Designing a minibinder against a bacterial SET domain-containing protein

Target, a bacterial SET domain-containing protein: MTSVVEVFHGQAGAGLRAALSLPPGTVVARFEGPVMPWEQVPPEEARHALLLENGLWLVDRGLARLVNHACRPNCRVNGANEIVTSRQIPAGQELTIAYNIVYEGEDPGSWDPRWSFDCACKSDNCRGRVDGYVTPEGRPFRRAGA

Starting binder: QRFNKLVAALRKSGFSEPEAKRLARRTLKRTRGRLSEFHFKQLLAALQIRRNDSLEQVKAFVQSFAEKMAAAQ

This is the structural model for those sequences.
Amino acid sequence: MTSVVEVFHGQAGAGLRAALSLPPGTVVARFEGPVMPWEQVPPEEARHALLLENGLWLVDRGLARLVNHACRPNCRVNGANEIVTSRQIPAGQELTIAYNIVYEGEDPGSWDPRWSFDCACKSDNCRGRVDGYVTPEGRPFRRAGA
Amino acid sequence: QRFNKLVAALRKSGFSEPEAKRLARRTLKRTRGRLSEFHFKQLLAALQIRRNDSLEQVKAFVQSFAEKMAAAQ
């Protein structure tokens, strides 16, 4: 079976990388797994559960859970729960998303400092720590009092 | 604010204001520092879907949601 991605294991843990050069718009992973009522979701998998329109929960056990954060990511999550390349990706390059995107209708000032995490992605805009929301384009928000 | 949004969602399910406030406080306390904005939005969306469930069913869901999210750290 030919795949456009491959799992790799580095010193920082598992990740997903391009198996070949990928054009923009390539679906590289999906949130996929068993679908069940909330009551059946194992507690240890609850953070990987996605609410579906029918009120059931998709417990993601697929490759999407291996996609790590970068402050300047090369992929995004679309409205169909797919991780999609945002640009051409050379073979061997790690596939990343931003974990801290605020979407339409959300309050970017609602970041809780306890959600912050250290980051070593080495993107040119990485500040070594993720301590606030960004737009889908990766830009920080101006905050009252900031 | 999360509290006001959660109270409003519970009121739509039929909880009285005191009951909605009590449940919202317990939920937010249980998940303090452990509930991402993504998951909070999923909680609100799930409550909208369940708005016609019995109050007992909604309460059990909210309590289970909070416990599983607190444990998933």

The structures here are computed, and every effect on binding is a prediction drawn from them, not a measurement.

1. Problem: What does the swap F65M in the binder's helix 4 do? Solution: The candidate underperforms in silico, so the start remains the working design. Methionine still meets target W38 and W57, but a flat aromatic ring probably fits these tryptophans better than a flexible chain.

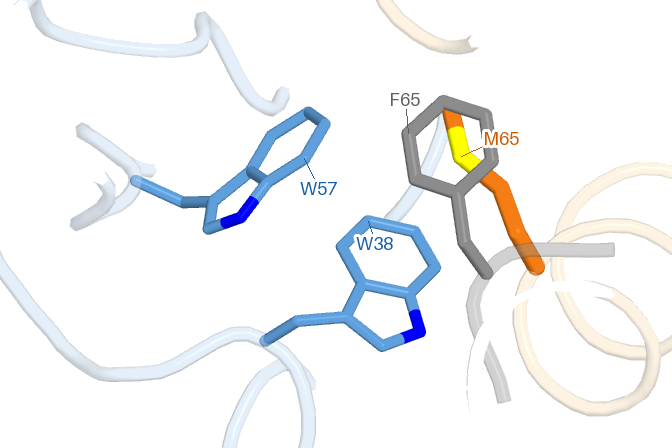
F65M beside target W38 and W57, with the old side chain gray, the new one orange and target residues blue. Throughout, dashed lines are the polar contacts of just the one model drawn; only those that persist from model to model count as bonds in the text.

2. Problem: How does Q42H in helix 3 fare? Solution: The calculation disfavors it. Histidine rests against target L50, L51 and W57 but lacks glutamine's hydrogen bonds to the backbone of target A49 and L51. Packing apparently cannot replace an amide that both donates and accepts such bonds.

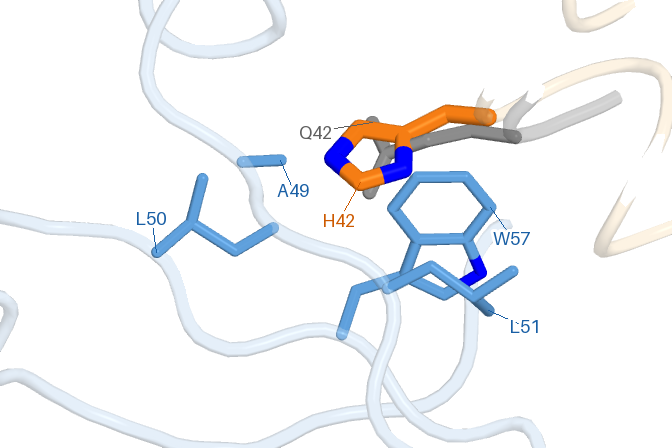
Q42H with target A49, L50, L51 and W57.

3. Problem: What follows from L35P/F38G/I49G, in helix 3 and the preceding loop? Solution: This candidate is far inferior by the score and cannot be placed reliably. The glycines remove side chains that covered target L50, L51 and G55, and may loosen the helix. Proline could also disturb the backbone hydrogen bond to target W115.

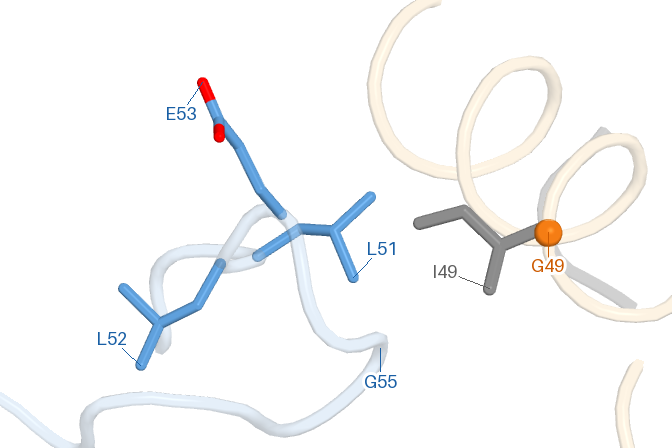
I49G laid onto the earlier pose, near target L51 and G55.

4. Problem: Does E17D/E37D/H39N, across helices 2 and 3, matter? Solution: It scores about level with the working design and is not kept. Binder position 17 has no steady contact either way, and D37 still lies against target W115 and Y133. Binder N39 loses the packing with target R47 but preserves the hydrogen bond to its backbone.

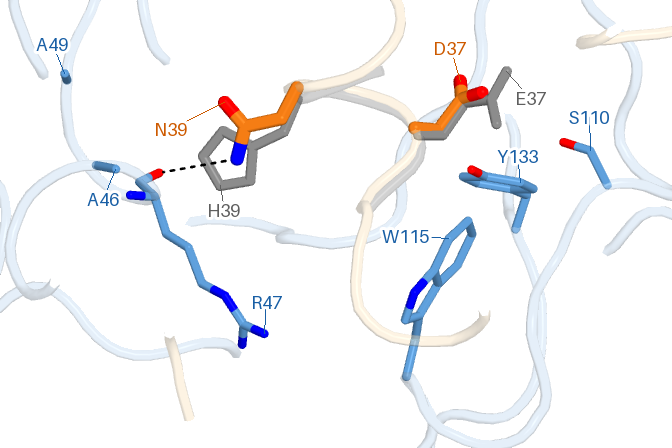
E37D/H39N with target R47, W115 and Y133.

5. Problem: What about R2Q/L35N/A72G, in helix 1, the loop and helix 4? Solution: It outperforms by a wide margin in silico and becomes the working design. Binder Q2 keeps target W115, reaches D112 and hydrogen-bonds to the S110 backbone. Binder N35 gives up a backbone bond to target W115 and meets Y99, while the binder's G72 backbone bonds to target R47. Binder L28 and G33 now engage target R114, and binder R34 meets target Y99. The loop seems better seated, though this candidate alone cannot credit any one swap.

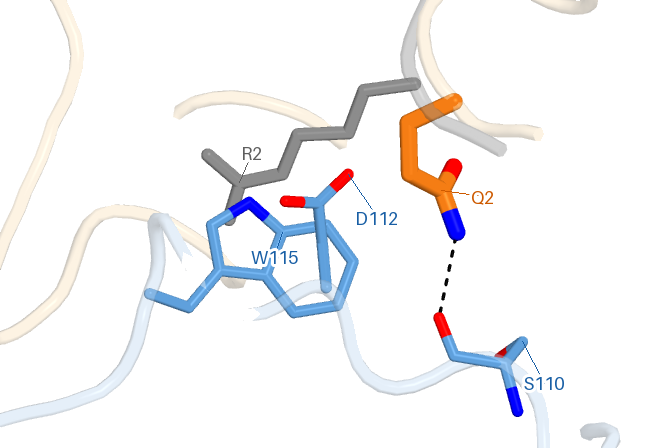
R2Q with target S110, D112 and W115, the old binder laid onto the new pose.

6. Problem: How does R34F/H39E/F61I, in the loop and helices 3 and 4, compare? Solution: The model finds it much less likely to bind and gives no dependable placement. The original residues touched target Y99 and F117, R47, and W38 and W57, respectively. Disturbing these separate patches together may be too much.

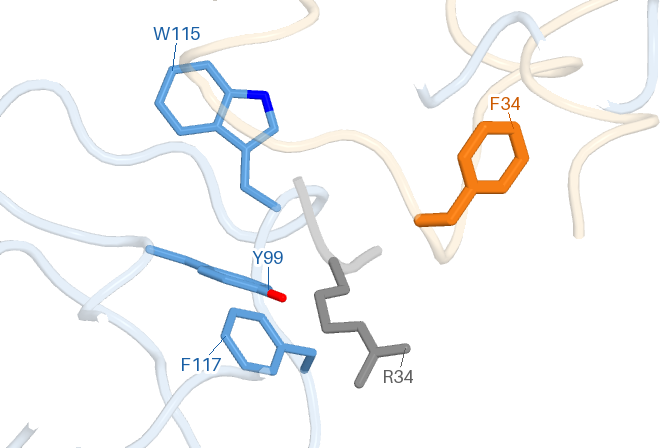
R34F laid onto the earlier pose, near target Y99, W115 and F117.

7. Problem: What comes of A46T in helix 3? Solution: The score hardly moves, and alanine stays. Alanine only grazes target L51 and W57, whereas threonine settles against W57, with small packing gains and losses elsewhere. There seems to be room for a slightly larger side chain, but little reward.

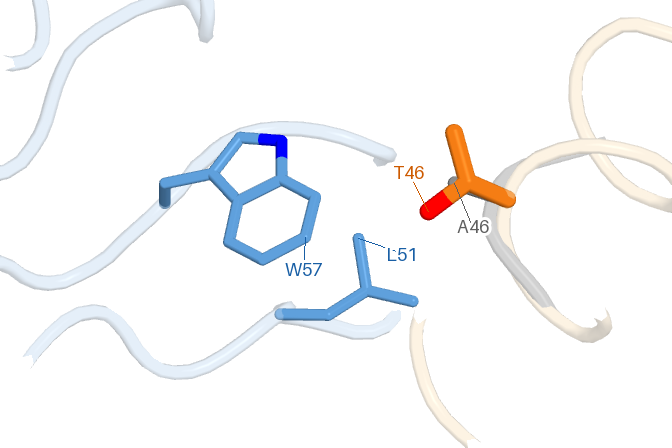
A46T beside target L51 and W57.

8. Problem: Where does G33K/I49G/S64L, spanning the loop and helices 3 and 4, land? Solution: It is strongly disfavored by the calculation, with no trustworthy pose. Lysine may strain the loop where glycine bonded to the target R114 backbone. Binder G49 has no side chain to cover target L51 and G55, and binder L64 lacks the hydroxyl that bonded to target W38. Any of these could contribute.

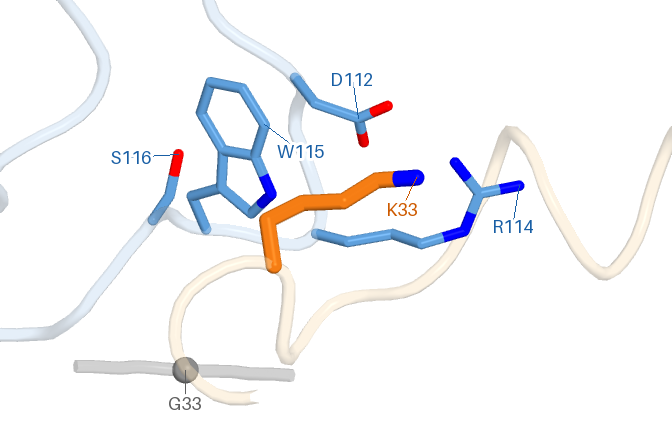
G33K laid onto the earlier pose, near target R114 and W115.

9. Problem: What is the effect of Q1I/E37P/F61L, at the N-terminus and in helices 3 and 4? Solution: The candidate underperforms badly in silico. Binder I1 touches target S110, but the proline loses the hydrogen bond to target Y133 and the leucine loses target W57. The pose shifts, and binder Q2, L28 and R34 give up contacts, suggesting that the disruption spreads.

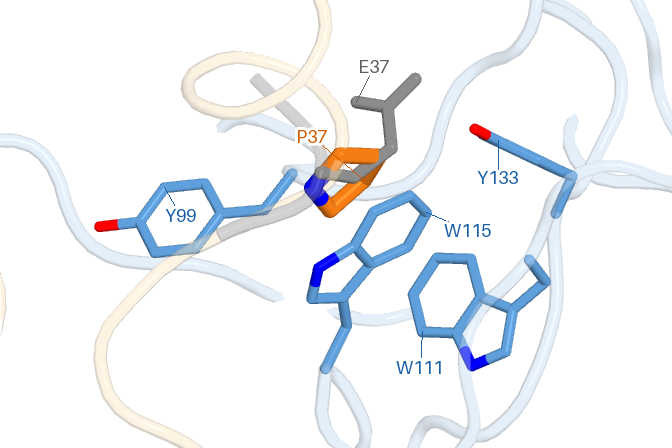
E37P with target Y99, W111, W115 and Y133.

10. Problem: How does the loop respond to R32H? Solution: The calculation rates it about the same, so arginine remains. Either side chain lies against target R114, which suggests that this contact depends little on a positive charge in the binder.

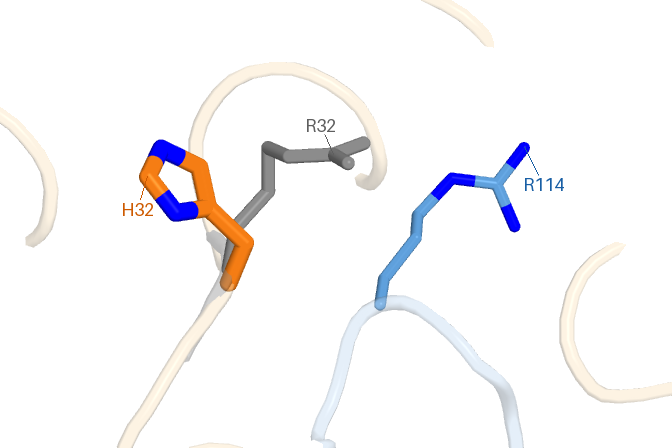
R32H beside target R114.

11. Problem: And G33P in the same loop? Solution: By the score, it is far inferior. The backbone-to-backbone hydrogen bond with target R114 disappears, as do contacts made by binder Q2, L28 and R34. Proline has no amide hydrogen and restricts backbone angles, so it probably cannot reproduce the shape glycine allows.

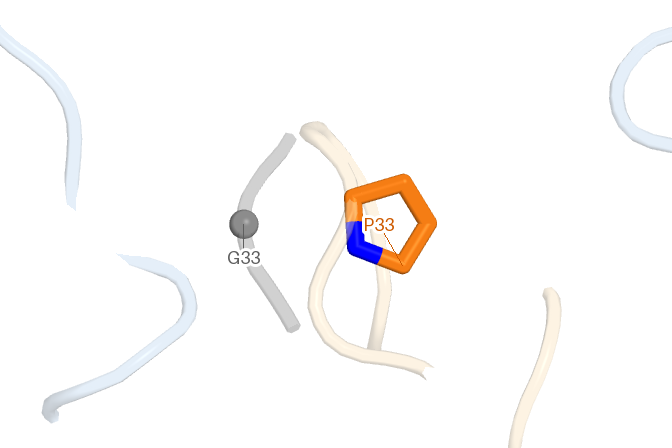
G33P, with the old binder laid onto the new pose and no target residue close enough to draw.

12. Problem: What happens with Q42L in helix 3? Solution: Binding becomes less likely, by the model. Leucine keeps target W57 but loses L50 and the hydrogen bonds to the A49 and L51 backbone. As with histidine, the likely cost is leaving those backbone groups without their partner.

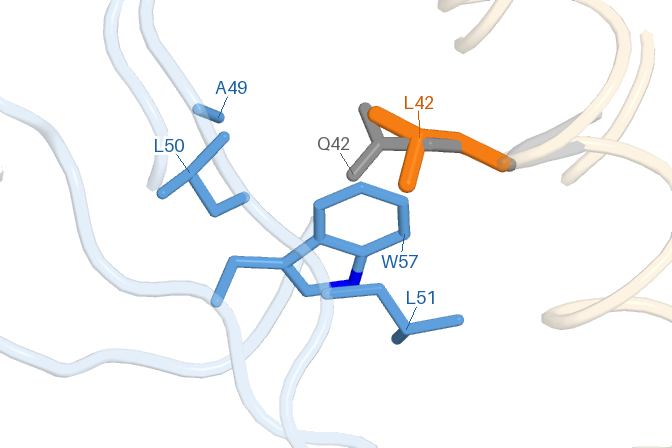
Q42L with target A49, L50, L51 and W57.

13. Problem: What does K68Y in helix 4 bring? Solution: The calculation favors it, and it becomes the working design. Tyrosine keeps contact with target W38, P43 and A46 while giving up lysine's hydrogen bonds to the target backbone at W38, E39 and V41. An aromatic ring may suit this largely nonpolar patch better. Elsewhere, binder E37 and A46 gain packing with target W111 and W57, respectively, and binder G72 loses its bond to target R47.

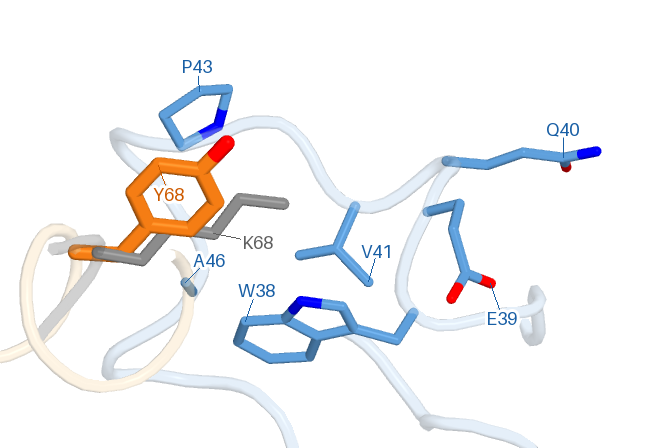
K68Y with target W38, E39, V41, P43 and A46.

14. Problem: How does N35L/H39D/Y68K, in the loop and helices 3 and 4, perform? Solution: It underperforms heavily in silico. Lysine recovers its hydrogen bonds, but leucine leaves target Y99 and aspartate loses target R47. Binder L28, R32 and G33 all release target R114, so an unseated loop is a plausible contributor.

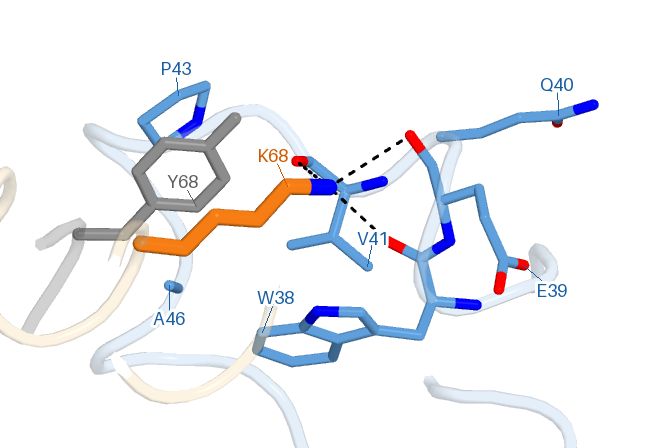
Y68K with target W38, E39, V41 and P43.

15. Problem: What results from K5Y/L28Q/S36A, in helices 1, 2 and 3? Solution: The model judges binding much less likely and leaves the pose uncertain. Binder K5 only brushed target S110, while binder L28 and S36 sat against target R114 and W115. Altering those closer contacts may be the cost, but the swaps cannot be separated.

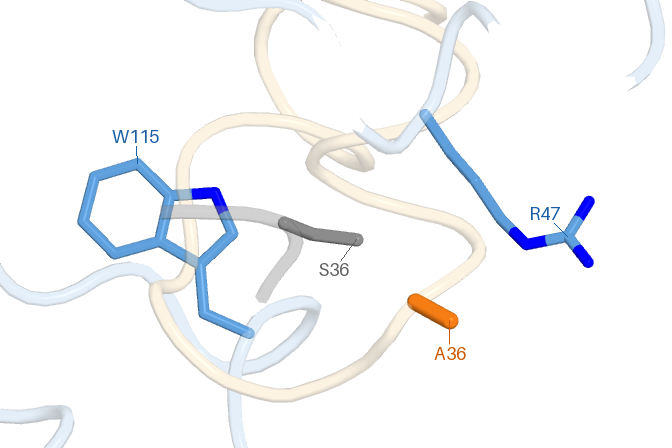
S36A laid onto the earlier pose, near target R47 and W115.

16. Problem: What if Q2R restores the starting residue in helix 1? Solution: This candidate is far inferior by the score. Arginine still touches target D112 and W115 but loses the hydrogen bond to the S110 backbone, and a regained bond from binder G72 to target R47 does not compensate. This lone swap shows that glutamine matters here, probably through that lost bond.

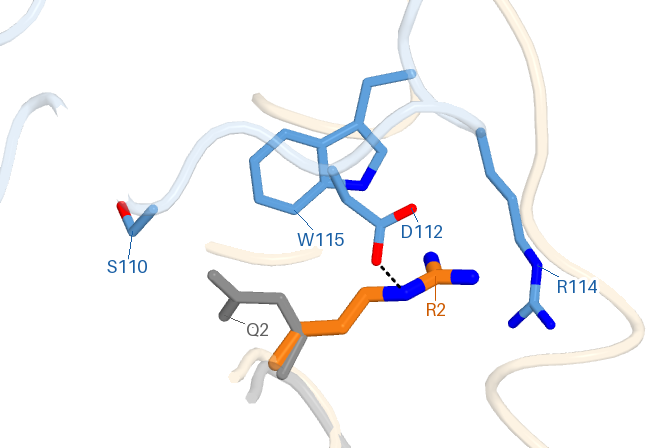
Q2R with target S110, D112 and W115.

17. Problem: How does L28K/K41P/Y68F, in helices 2, 3 and 4, turn out? Solution: The calculation strongly disfavors it, and no reliable complex emerges. Binder K28 would bring positive charge toward target R114, while proline removes the salt bridge to target E106 and may kink helix 3. Phenylalanine keeps the aromatic ring, and its own effect is unknown.

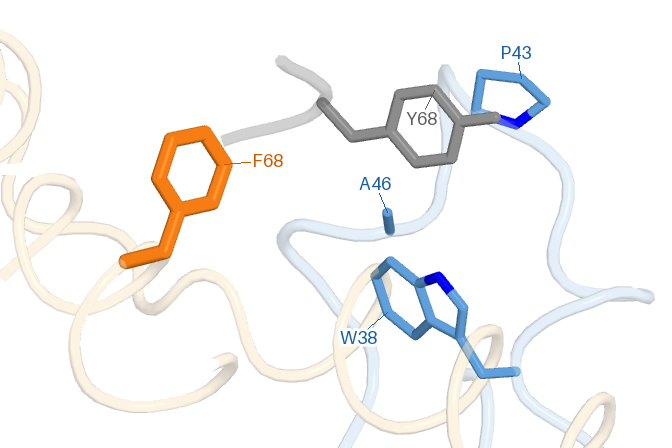
Y68F laid onto the earlier pose, near target W38, P43 and A46.

18. Problem: What does L28I/S36Q/E37Q do in helices 2 and 3? Solution: It is much less likely to bind, by the model, which cannot settle on a placement. The replaced residues met target R114, W111, W115 and Y133. Altered branching, bulk or charge might spoil that fit, but there are no new contacts to confirm it.

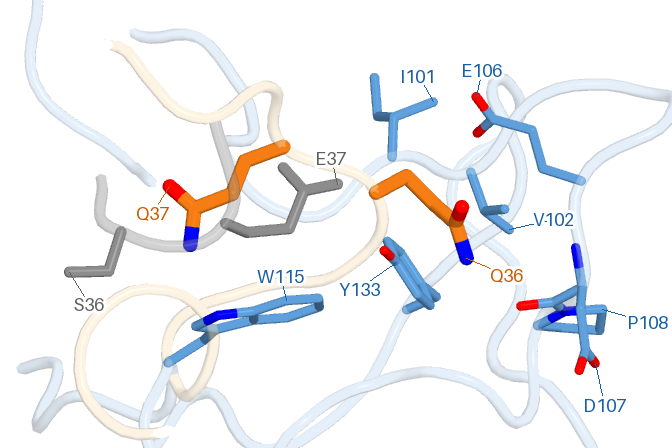
S36Q/E37Q laid onto the earlier pose, near target E106, W115 and Y133.

19. Problem: Where does E37F/Q42T/Y68K, in helices 3 and 4, stand? Solution: It falls far behind in silico and has no convincing pose. Phenylalanine cannot supply glutamate's hydrogen bond to target Y133, threonine is probably too short to reach the target backbone at A49 and L51, and lysine undoes a favored swap. Their individual shares are unresolved.

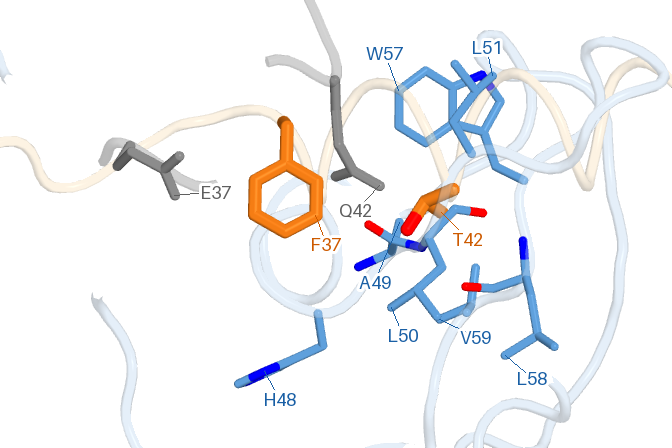
E37F/Q42T laid onto the earlier pose, near target A49, L51 and W57.

The best design overall is candidate 13, which carries R2Q/L35N/K68Y/A72G. It far outperforms the start in silico, and its interface is predicted with confidence.

Final binder: QQFNKLVAALRKSGFSEPEAKRLARRTLKRTRGRNSEFHFKQLLAALQIRRNDSLEQVKAFVQSFAEYMAAGQ

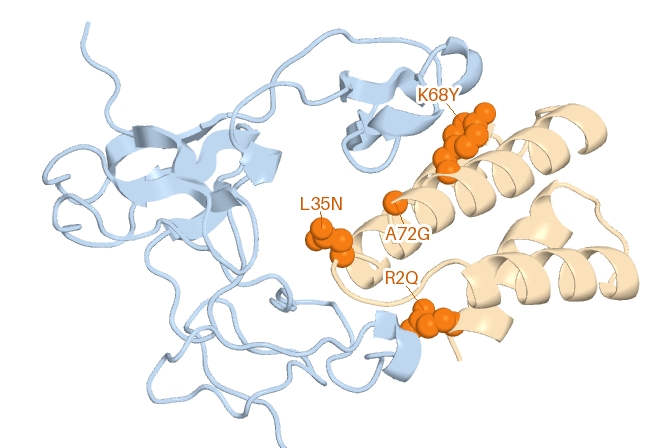
The final complex, with the target pale blue, the binder pale orange and side chains that differ from the start as orange spheres.

The predictions favor a binder that hydrogen-bonds to the target's exposed backbone. Single swaps support glutamine at binder position 2 for target S110, glutamine at 42 for target A49 and L51, and glycine over proline at 33 for target R114. They also favor aromatic rings in helix 4: binder F65 against target W38 and W57, and binder Y68 against target W38, P43 and A46.

Other preferences rest on modeled contacts and combined swaps, so they are less certain. Hydrophobic binder residues L28, F38, I49 and F61 cover target R114, L50, L51 and the W38 and W57 pair, respectively. Binder R34 and N35 meet target Y99, binder E37 bonds to target Y133, and binder K41 and R50 form salt bridges with target E106 and E39.

The calculation tolerates R32H, A46T and E17D/E37D/H39N without clear gain. It argues against replacing either key glutamine, even when the new side chain still touches the target. Every candidate that puts proline in the loop or helix 3, or trims a hydrophobic residue of helix 3 to glycine, is strongly disfavored, although only G33P tests such a change alone.